Scientist: The site on our target, RuvA, a bacterial Holliday junction branch migration complex subunit, poses a mixed chemical problem. Nonpolar patches of valine, proline and alanine sit among serines, with acidic and basic side chains scattered around them. A binder has to cover the greasy parts without stranding charge or crowding the small residues. These are the sequences.

Target, RuvA: MIAIVRGKIFTSAPGMVAVDTGAGIILQLVVPVSAYPQLRENQDVILHTILKIKDEDVVLYGFPQSREKALFEKLISVSGIGPKIAMSCISAMAADEWIAAIAGADVAGISSIPGIGKKTAQRLILELTGKLEFQNEIPDANTQLRSDLISGLANLGYPLKGARETVNRILKENPPTAGFEVLFKIIMKKMKS

Starting design, a 63-residue minibinder: MEEEWKKAYEEFEEEMKKRGGSFRRLREIGEAMKEELEEKGSPSAREQREFREFLKAVLELVQ

Predicted structure:
Amino acid sequence: MIAIVRGKIFTSAPGMVAVDTGAGIILQLVVPVSAYPQLRENQDVILHTILKIKDEDVVLYGFPQSREKALFEKLISVSGIGPKIAMSCISAMAADEWIAAIAGADVAGISSIPGIGKKTAQRLILELTGKLEFQNEIPDANTQLRSDLISGLANLGYPLKGARETVNRILKENPPTAGFEVLFKIIMKKMKS
Amino acid sequence: MEEEWKKAYEEFEEEMKKRGGSFRRLREIGEAMKEELEEKGSPSAREQREFREFLKAVLELVQ
């Protein structure tokens, strides 16, 4: 229904934002509490959204990342997980942490989230195992650096798949604060061998 | 007289320590926001209130 809301943040509070669409409409969205520092008043934003209608309530949920929206949808598909609990899940652990927790069957970690007991945590693990595949496509500072490094390798003739794999590994092993030139030299040395 | 947001952060950290490694992401976000306020030296009343509201919202979430 409403897939994306783009605009300028009119007001912000933990768990909720109002976005000025610039078309004479200001939309109120429920957002993860974890997103609050990134959703400041007067900032331009793009939020991935899901509209939910329950009884007579209409709630628009918003997520800075498409992978968070995808995670929300998968979480609410599990019996015992409603939108409120799913938002708590997304606030408590990032999408990558959810992948690891499900793959590792981390019942204790998952059930530490309020509203999720051991039985529901086990159901989450059973139903979501192998189903949490998210692309890390949202630009940030590390995403831009990663893209520049990959483009540099592609411009030198390296296949994109190999370039992505090498860049991802080097960024895991080295701090991004080292900068493009240092990281590119490390990558070039590694590919020479 | 100490600033209320600094006292709120100390209480936040005490409560989050009870969770051990759980909710590490939210604890790290709270610490980053505290560091931002300290760097400003003179955060506005609005910024201080927004920080306290965030800390309260996290504590309510982890309860």

Colleague: Everything we say about structure or binding here comes from a structure prediction model; no assay has measured any of it. In the starting model, helices 2 and 3 of the binder face the target. On helix 2, F23 lies against target A92 and P114, L26 sits between S34 and S91, and R25 pairs with E68. On helix 3, F54 covers V33 and Y36, while L61 reaches V33 and S88. This is our first baseline.

Scientist: Take L61Y/V62H, near the end of helix 3. Which way does binding move?

Colleague: It is predicted to deteriorate. L61 rests on target V33 and S88. Y61 keeps both and adds packing and a hydrogen bond to S91, while residue 62 only grazes P114 either way. Elsewhere, F23 loses A92. The bulkier tyrosine may cost more than its new bond returns, but the contacts don't settle it. The baseline stays.

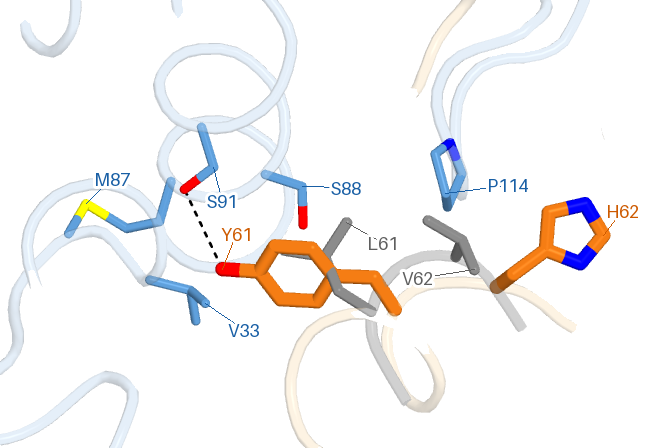
L61Y/V62H, with the old side chains in gray, the new ones in orange and target residues including V33, S88, S91 and P114 in blue; the old binder is laid onto the new pose. Only one of the repeated predictions is pictured each time, with dashes for its possible hydrogen bonds; the text follows the consensus of the predictions, so the two can differ.

Scientist: What about E53F/F54Y, in the middle of helix 3: tighter, looser or the same?

Colleague: Looser, by prediction. E53 lies against target P14, and so does F53. F54 covers V33 and Y36, and so does Y54. F23 even picks up S112. The contacts don't explain the loss, and the pair can't say which mutation is responsible. We keep the baseline.

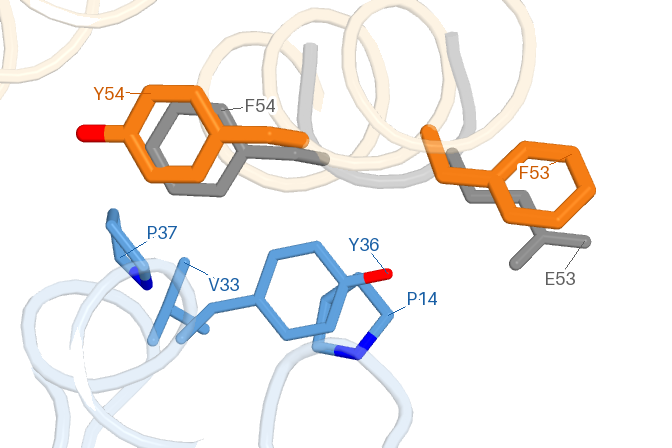
E53F/F54Y beside target P14, V33, Y36 and P37.

Scientist: R25K/E50R changes one residue on each of the two facing helices. Does it retain, exceed or fall short of the baseline's binding?

Colleague: It is predicted to exceed it. K25 keeps the salt bridge to target E68 and the hydrogen bond to the backbone of I90, trading packing on S34 and A94 for M93. E50 only packs on Y36. R50 still does, and its side chain also hydrogen-bonds to the backbone of Y36, P37 and L39, despite sitting near the like-charged R40. E53 gains a hydrogen bond to Y36. The long, polar arginine's added bonds are a likely reason, though the mutations came together. Both carry forward into the new baseline.

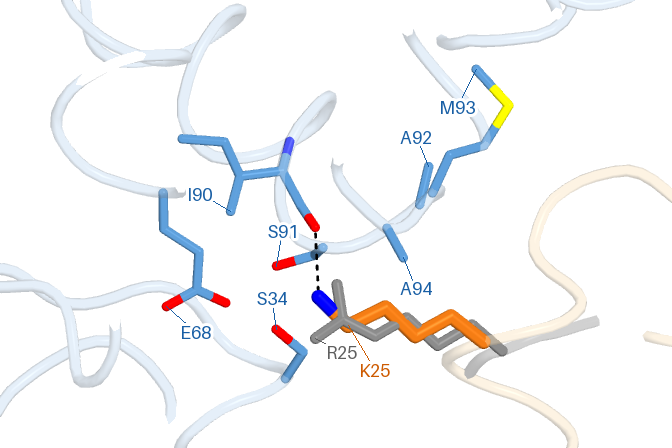
R25K beside target residues including S34, E68, I90 and M93.

Scientist: V62F/Q63E, at the binder's C-terminal end: better binder, worse binder or equivalent?

Colleague: A worse binder, the model expects. V62 and Q63 barely reach target P114. F62 packs on it properly, but E63 has no lasting contact. Meanwhile L61 loses both V33 and S88, and R50 loses its bond to the backbone of L39. The bulky phenylalanine probably gains its proline at its neighbors' expense. The baseline is unchanged.

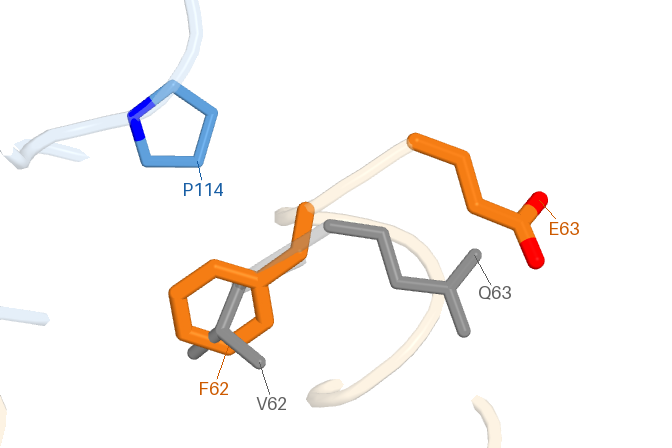
V62F/Q63E beside target P114.

Scientist: Would K25Y/F54L leave the binder holding the target any differently?

Colleague: Yes, far more weakly, according to the prediction. K25 pairs with target E68 and bonds to the backbone of I90. Y25 does neither, packing instead on S34, A92, M93 and A94. L54 keeps Y36 and P37 but loses V33, and L61 loses S88. Losing the positive charge opposite E68 is a plausible cause, with the smaller, non-aromatic L54 perhaps adding to it. Neither mutation is kept.

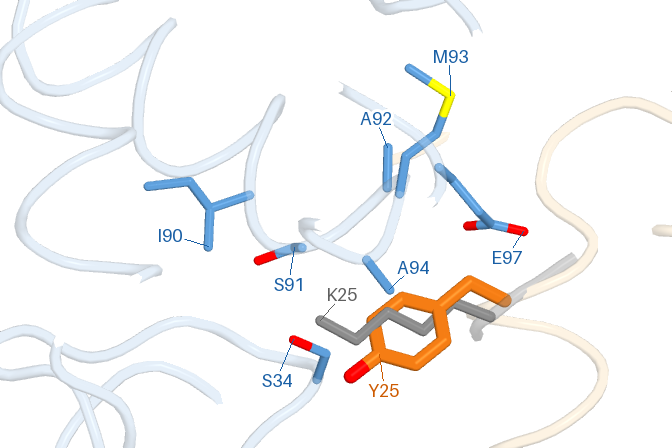
K25Y beside target residues including S34, A92, M93 and A94.

Scientist: Now L26F/V58I, one mutation on each facing helix. Should it count as a downgrade?

Colleague: Yes, a severe one in the predictions. In the baseline L26 packs on target S34 and S91, and V58 just brushes V33. The variant has no reliably predicted placement, so there are no new contacts to read. Both mutations add bulk, and phenylalanine may be too large for the spot between two serines. The baseline holds.

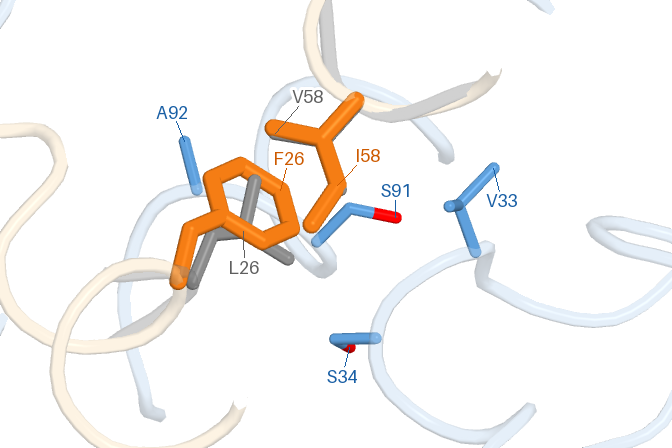
L26F/V58I beside target V33, S34, S91 and A92.

Scientist: E53Q/A57N puts two amides on helix 3. Which direction does binding take?

Colleague: Sharply down, as modelled. Yet Q53 keeps E53's packing on target P14 and its hydrogen bond to Y36, N57 still touches P14 as A57 did, and K25 gains S34. The listed contacts don't account for so large a drop. One possibility is that a polar amide suits the nonpolar P14 less well than alanine does. We stay with the baseline.

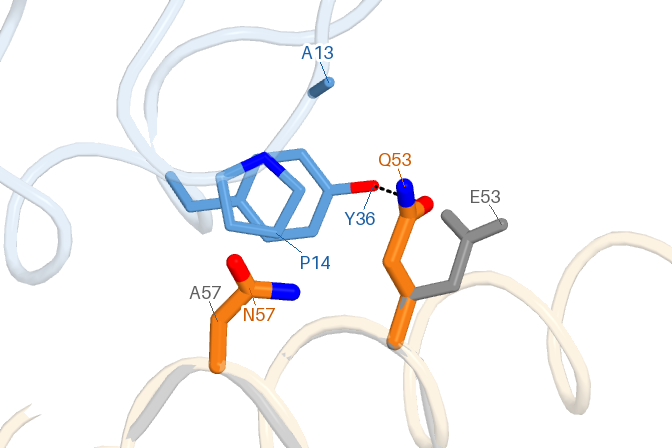
E53Q/A57N beside target A13, P14 and Y36, with the old binder laid onto the new pose.

Scientist: L26R/M33L, both on helix 2: tighter, looser or unchanged?

Colleague: Much looser, by prediction. L26 sits against target S34 and S91, and M33 against P37. The model can't place the variant with confidence, so its contacts are unknown. A long, charged arginine is a poor match for L26's small surroundings, which may be the trouble, but M33L changed too. The baseline is still the one to beat.

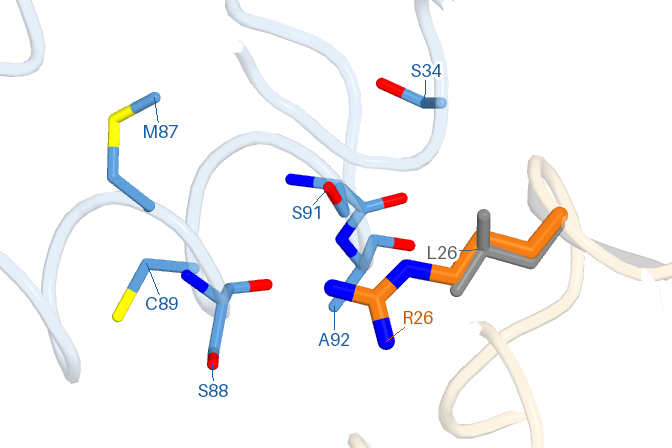
L26R beside target residues including S34, S88, S91 and A92, with the variant laid onto the earlier design's pose.

Scientist: And F23M/L26K, near the start of helix 2? Does it match the baseline, pass it or fall short?

Colleague: It is expected to fall far short. F23 packs on target A92, I113 and P114, and L26 on S34 and S91. Again there is no trustworthy pose for the variant. Methionine gives up the aromatic ring, and lysine brings length and charge to position 26. Either could hurt, and this pair can't separate them. Both are dropped.

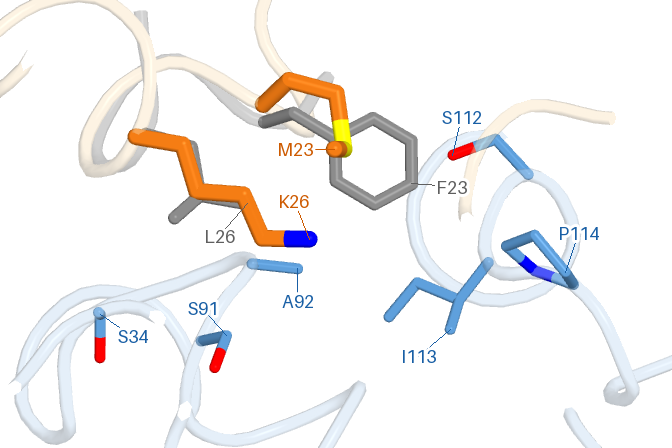
F23M/L26K beside target residues including S34, S91, A92, I113 and P114, with the variant laid onto the earlier design's pose.

Scientist: How does M33D/L61F rate, better, worse or equivalent?

Colleague: Far worse, in the model's estimate. D33 swaps M33's packing on target P37 for a salt bridge with R40. F61 keeps S88 and adds A92 and P114, but leaves V33. R50 gains a hydrogen bond to S12, while F23 loses I113 and E53 loses P14. So new contacts, even a salt bridge, don't rescue it. The lost nonpolar cover on P37 and V33 may matter more. The baseline remains.

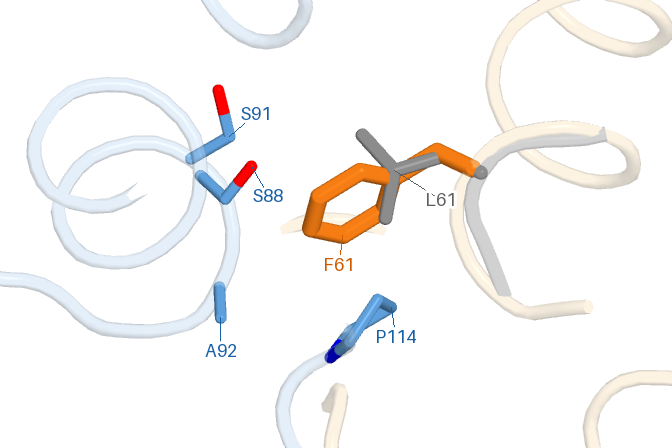
L61F beside target S88, S91, A92 and P114, with the old binder laid onto the new pose.

Scientist: Would K25M/A57E change how the binder holds the target?

Colleague: Yes, it is predicted to hold far more weakly. K25 has its salt bridge with target E68, and A57 rests on P14. No dependable pose comes back for the variant. Methionine is long but uncharged, so it can't pair with E68, and E57 puts a charge where a small nonpolar residue met proline. Both are reasonable suspects. Neither is adopted.

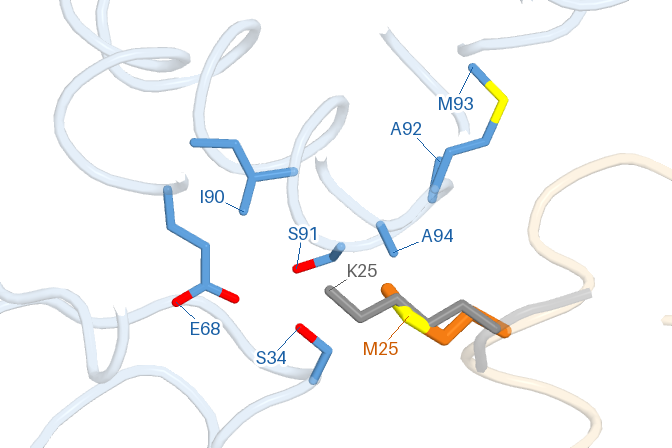
K25M beside target residues including S34, E68, I90 and M93.

Scientist: F54Y/V58I, on helix 3. Is that a downgrade?

Colleague: Yes, a large one as computed. Y54 keeps all of F54's packing on target V33, Y36 and P37, and residue 58 still only skims V33. The recorded losses are F23's contact with I113 and R50's bond to the backbone of P37. Those seem small beside the drop, so the cause stays open. The baseline doesn't move.

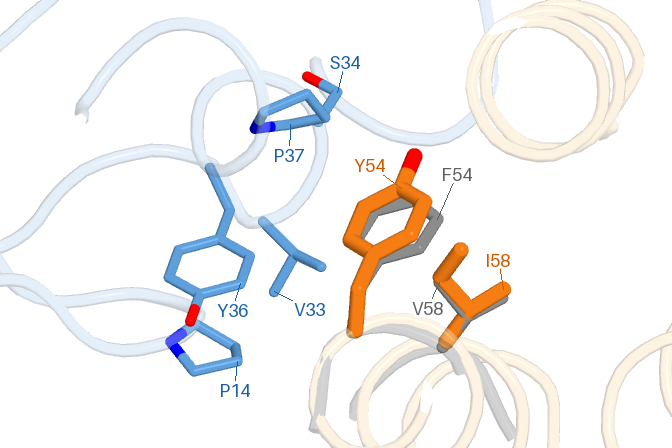
F54Y/V58I beside target P14, V33, S34, Y36 and P37.

Scientist: K25S/L61D makes both positions short and polar. Where does binding go?

Colleague: Down steeply, the prediction says. K25 pairs with target E68, and L61 packs on V33 and S88. The variant can't be placed confidently. Serine has no charge to offer E68, and aspartate is a poor partner for V33, so either loss could contribute. The baseline carries on.

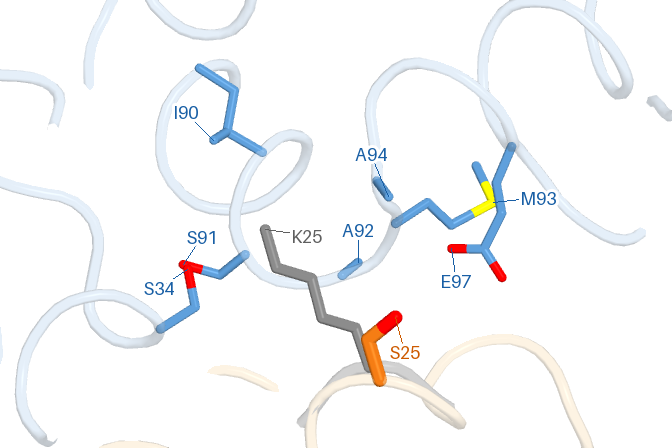
K25S beside target residues including S34, I90, S91 and M93, with the variant laid onto the earlier design's pose.

Scientist: F23W/E28R, on helix 2: tighter, looser or the same?

Colleague: Tighter, by prediction. W23 packs on the same target residues as F23: A92, I113 and P114. E28 has no lasting contact, whereas R28 forms a salt bridge with E97. R24 also gains a backbone-to-backbone hydrogen bond with A92 and packing on M93 and E97, while R50 loses the backbone of L39. Tryptophan's larger nonpolar surface may help, but credit can't be divided. Both mutations join the baseline.

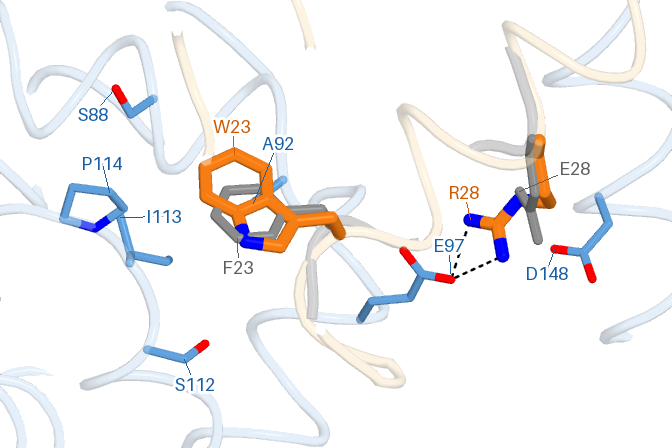
F23W/E28R beside target residues including A92, E97, I113 and P114, with the old binder laid onto the new pose.

Scientist: S22A/L26S shrinks one residue and makes another polar. How does it compare with the baseline?

Colleague: It is predicted to exceed it. A22 gives up S22's hydrogen bonds to target S112 and the backbone of G109. S26 gives up L26's packing on S34 and S91, but its side chain bonds to the backbone of S91, and its own backbone bonds there too. W23 now also reaches S88 and S91, and A57 reaches V33. A small, polar residue seems to suit the serines around position 26, though S22A came along with it. Both are kept.

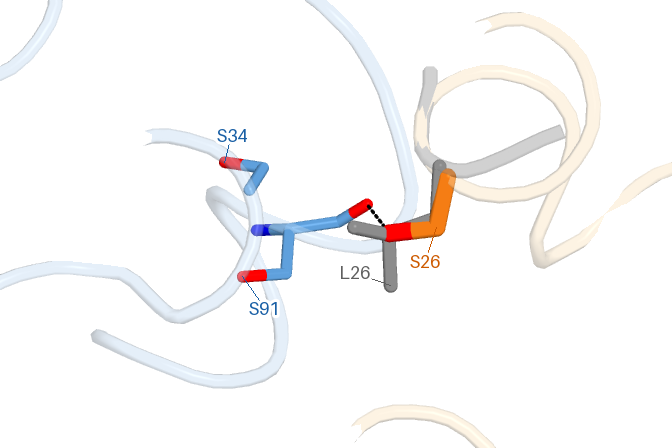
L26S beside target S34 and S91.

Scientist: E36D/L61P, then. Better binder, worse or equivalent?

Colleague: Much worse, the model predicts. E36 barely meets target R40, and D36 doesn't reach it steadily. L61 packs on V33, and P61 has no lasting contact. Proline tends to disrupt helices, so L61P is the likelier problem, though not proven by this pair. The baseline stands.

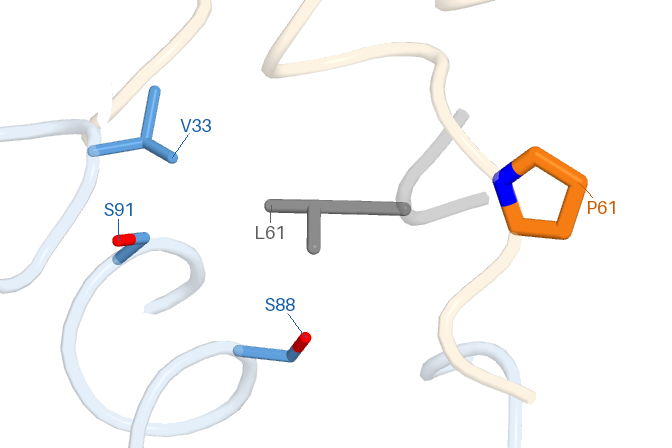
L61P beside target V33, S88 and S91.

Scientist: Does R19A/F54Y leave binding any different?

Colleague: Essentially no different, by prediction. R19, on helix 1, has no steady contact, and A19 merely grazes target S112. Y54 packs on V33, Y36 and P37 just as F54 does. Both rings are aromatic and similar in size, which probably explains the tie. It also hints that F54Y wasn't the main fault in its earlier pairings. With no gain, F54 and R19 stay.

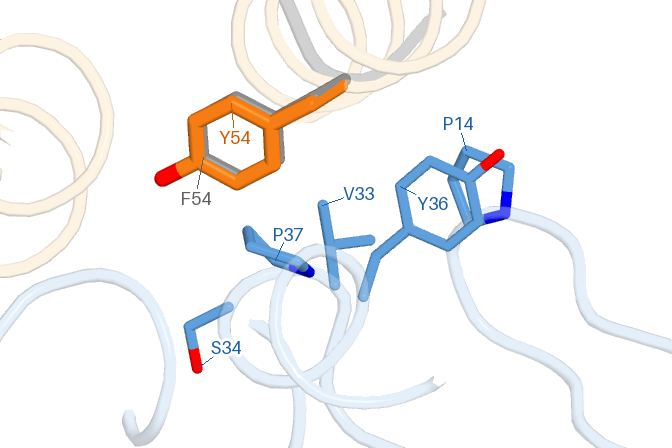
F54Y beside target P14, V33, S34, Y36 and P37.

Scientist: And R28E/E36R, which reverses two charges on helix 2? A downgrade?

Colleague: No, a lateral move in the predictions. R28 has salt bridges with target E97 and E181; E28 has no lasting contact, and R24 loses M93. E36 hardly touches R40, and R36 makes no steady contact either. The R28 salt bridges may therefore add little, unless E36R offsets their loss. The baseline is unchanged.

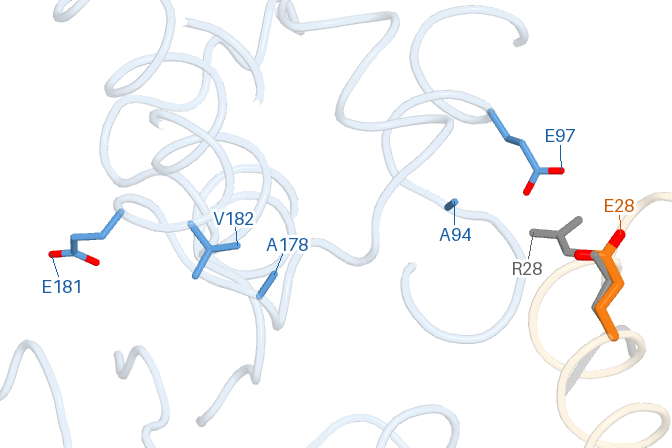
R28E beside target residues including A94, E97 and E181.

Scientist: So which design stands as the overall best?

Colleague: The one that took on S22A/L26S, which also carries R25K/E50R and F23W/E28R. It is predicted to bind far better than the starting design, with a confident interface.

Best design: MEEEWKKAYEEFEEEMKKRGGAWRKSRRIGEAMKEELEEKGSPSAREQRRFREFLKAVLELVQ

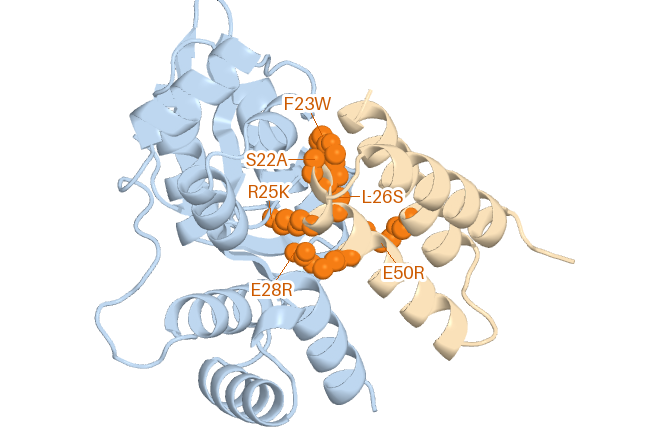
The whole final complex, with the target in pale blue, the binder in pale orange and the side chains that differ from the start as orange spheres.

Scientist: What does this target want from a binder?

Colleague: On helix 2, the predictions favor a large aromatic at 23, over target A92 and I113, with tryptophan the best seen. Position 25 wants a positive charge for E68: lysine is in the best design, and tyrosine, methionine and serine all came in pairs that fell far behind. Position 26 wants something small that can bond at S91; phenylalanine, arginine and lysine there all went with large losses.

On helix 3, arginine at 50 is favored for its bonds to the backbone around Y36. Position 54 wants an aromatic ring against V33, Y36 and P37, and tyrosine looks as good as phenylalanine. Keep alanine at 57, near P14, and leucine at 61, against V33. Every replacement tried at either came in a losing pair, including L61Y and L61F, which made extra contacts.

The things to avoid are bulk or charge at 26, losing the charge at 25, and proline at 61. Don't count on the salt bridges at 28. Most of these mutations were tried in pairs, so single mutations would be the way to firm up each lesson.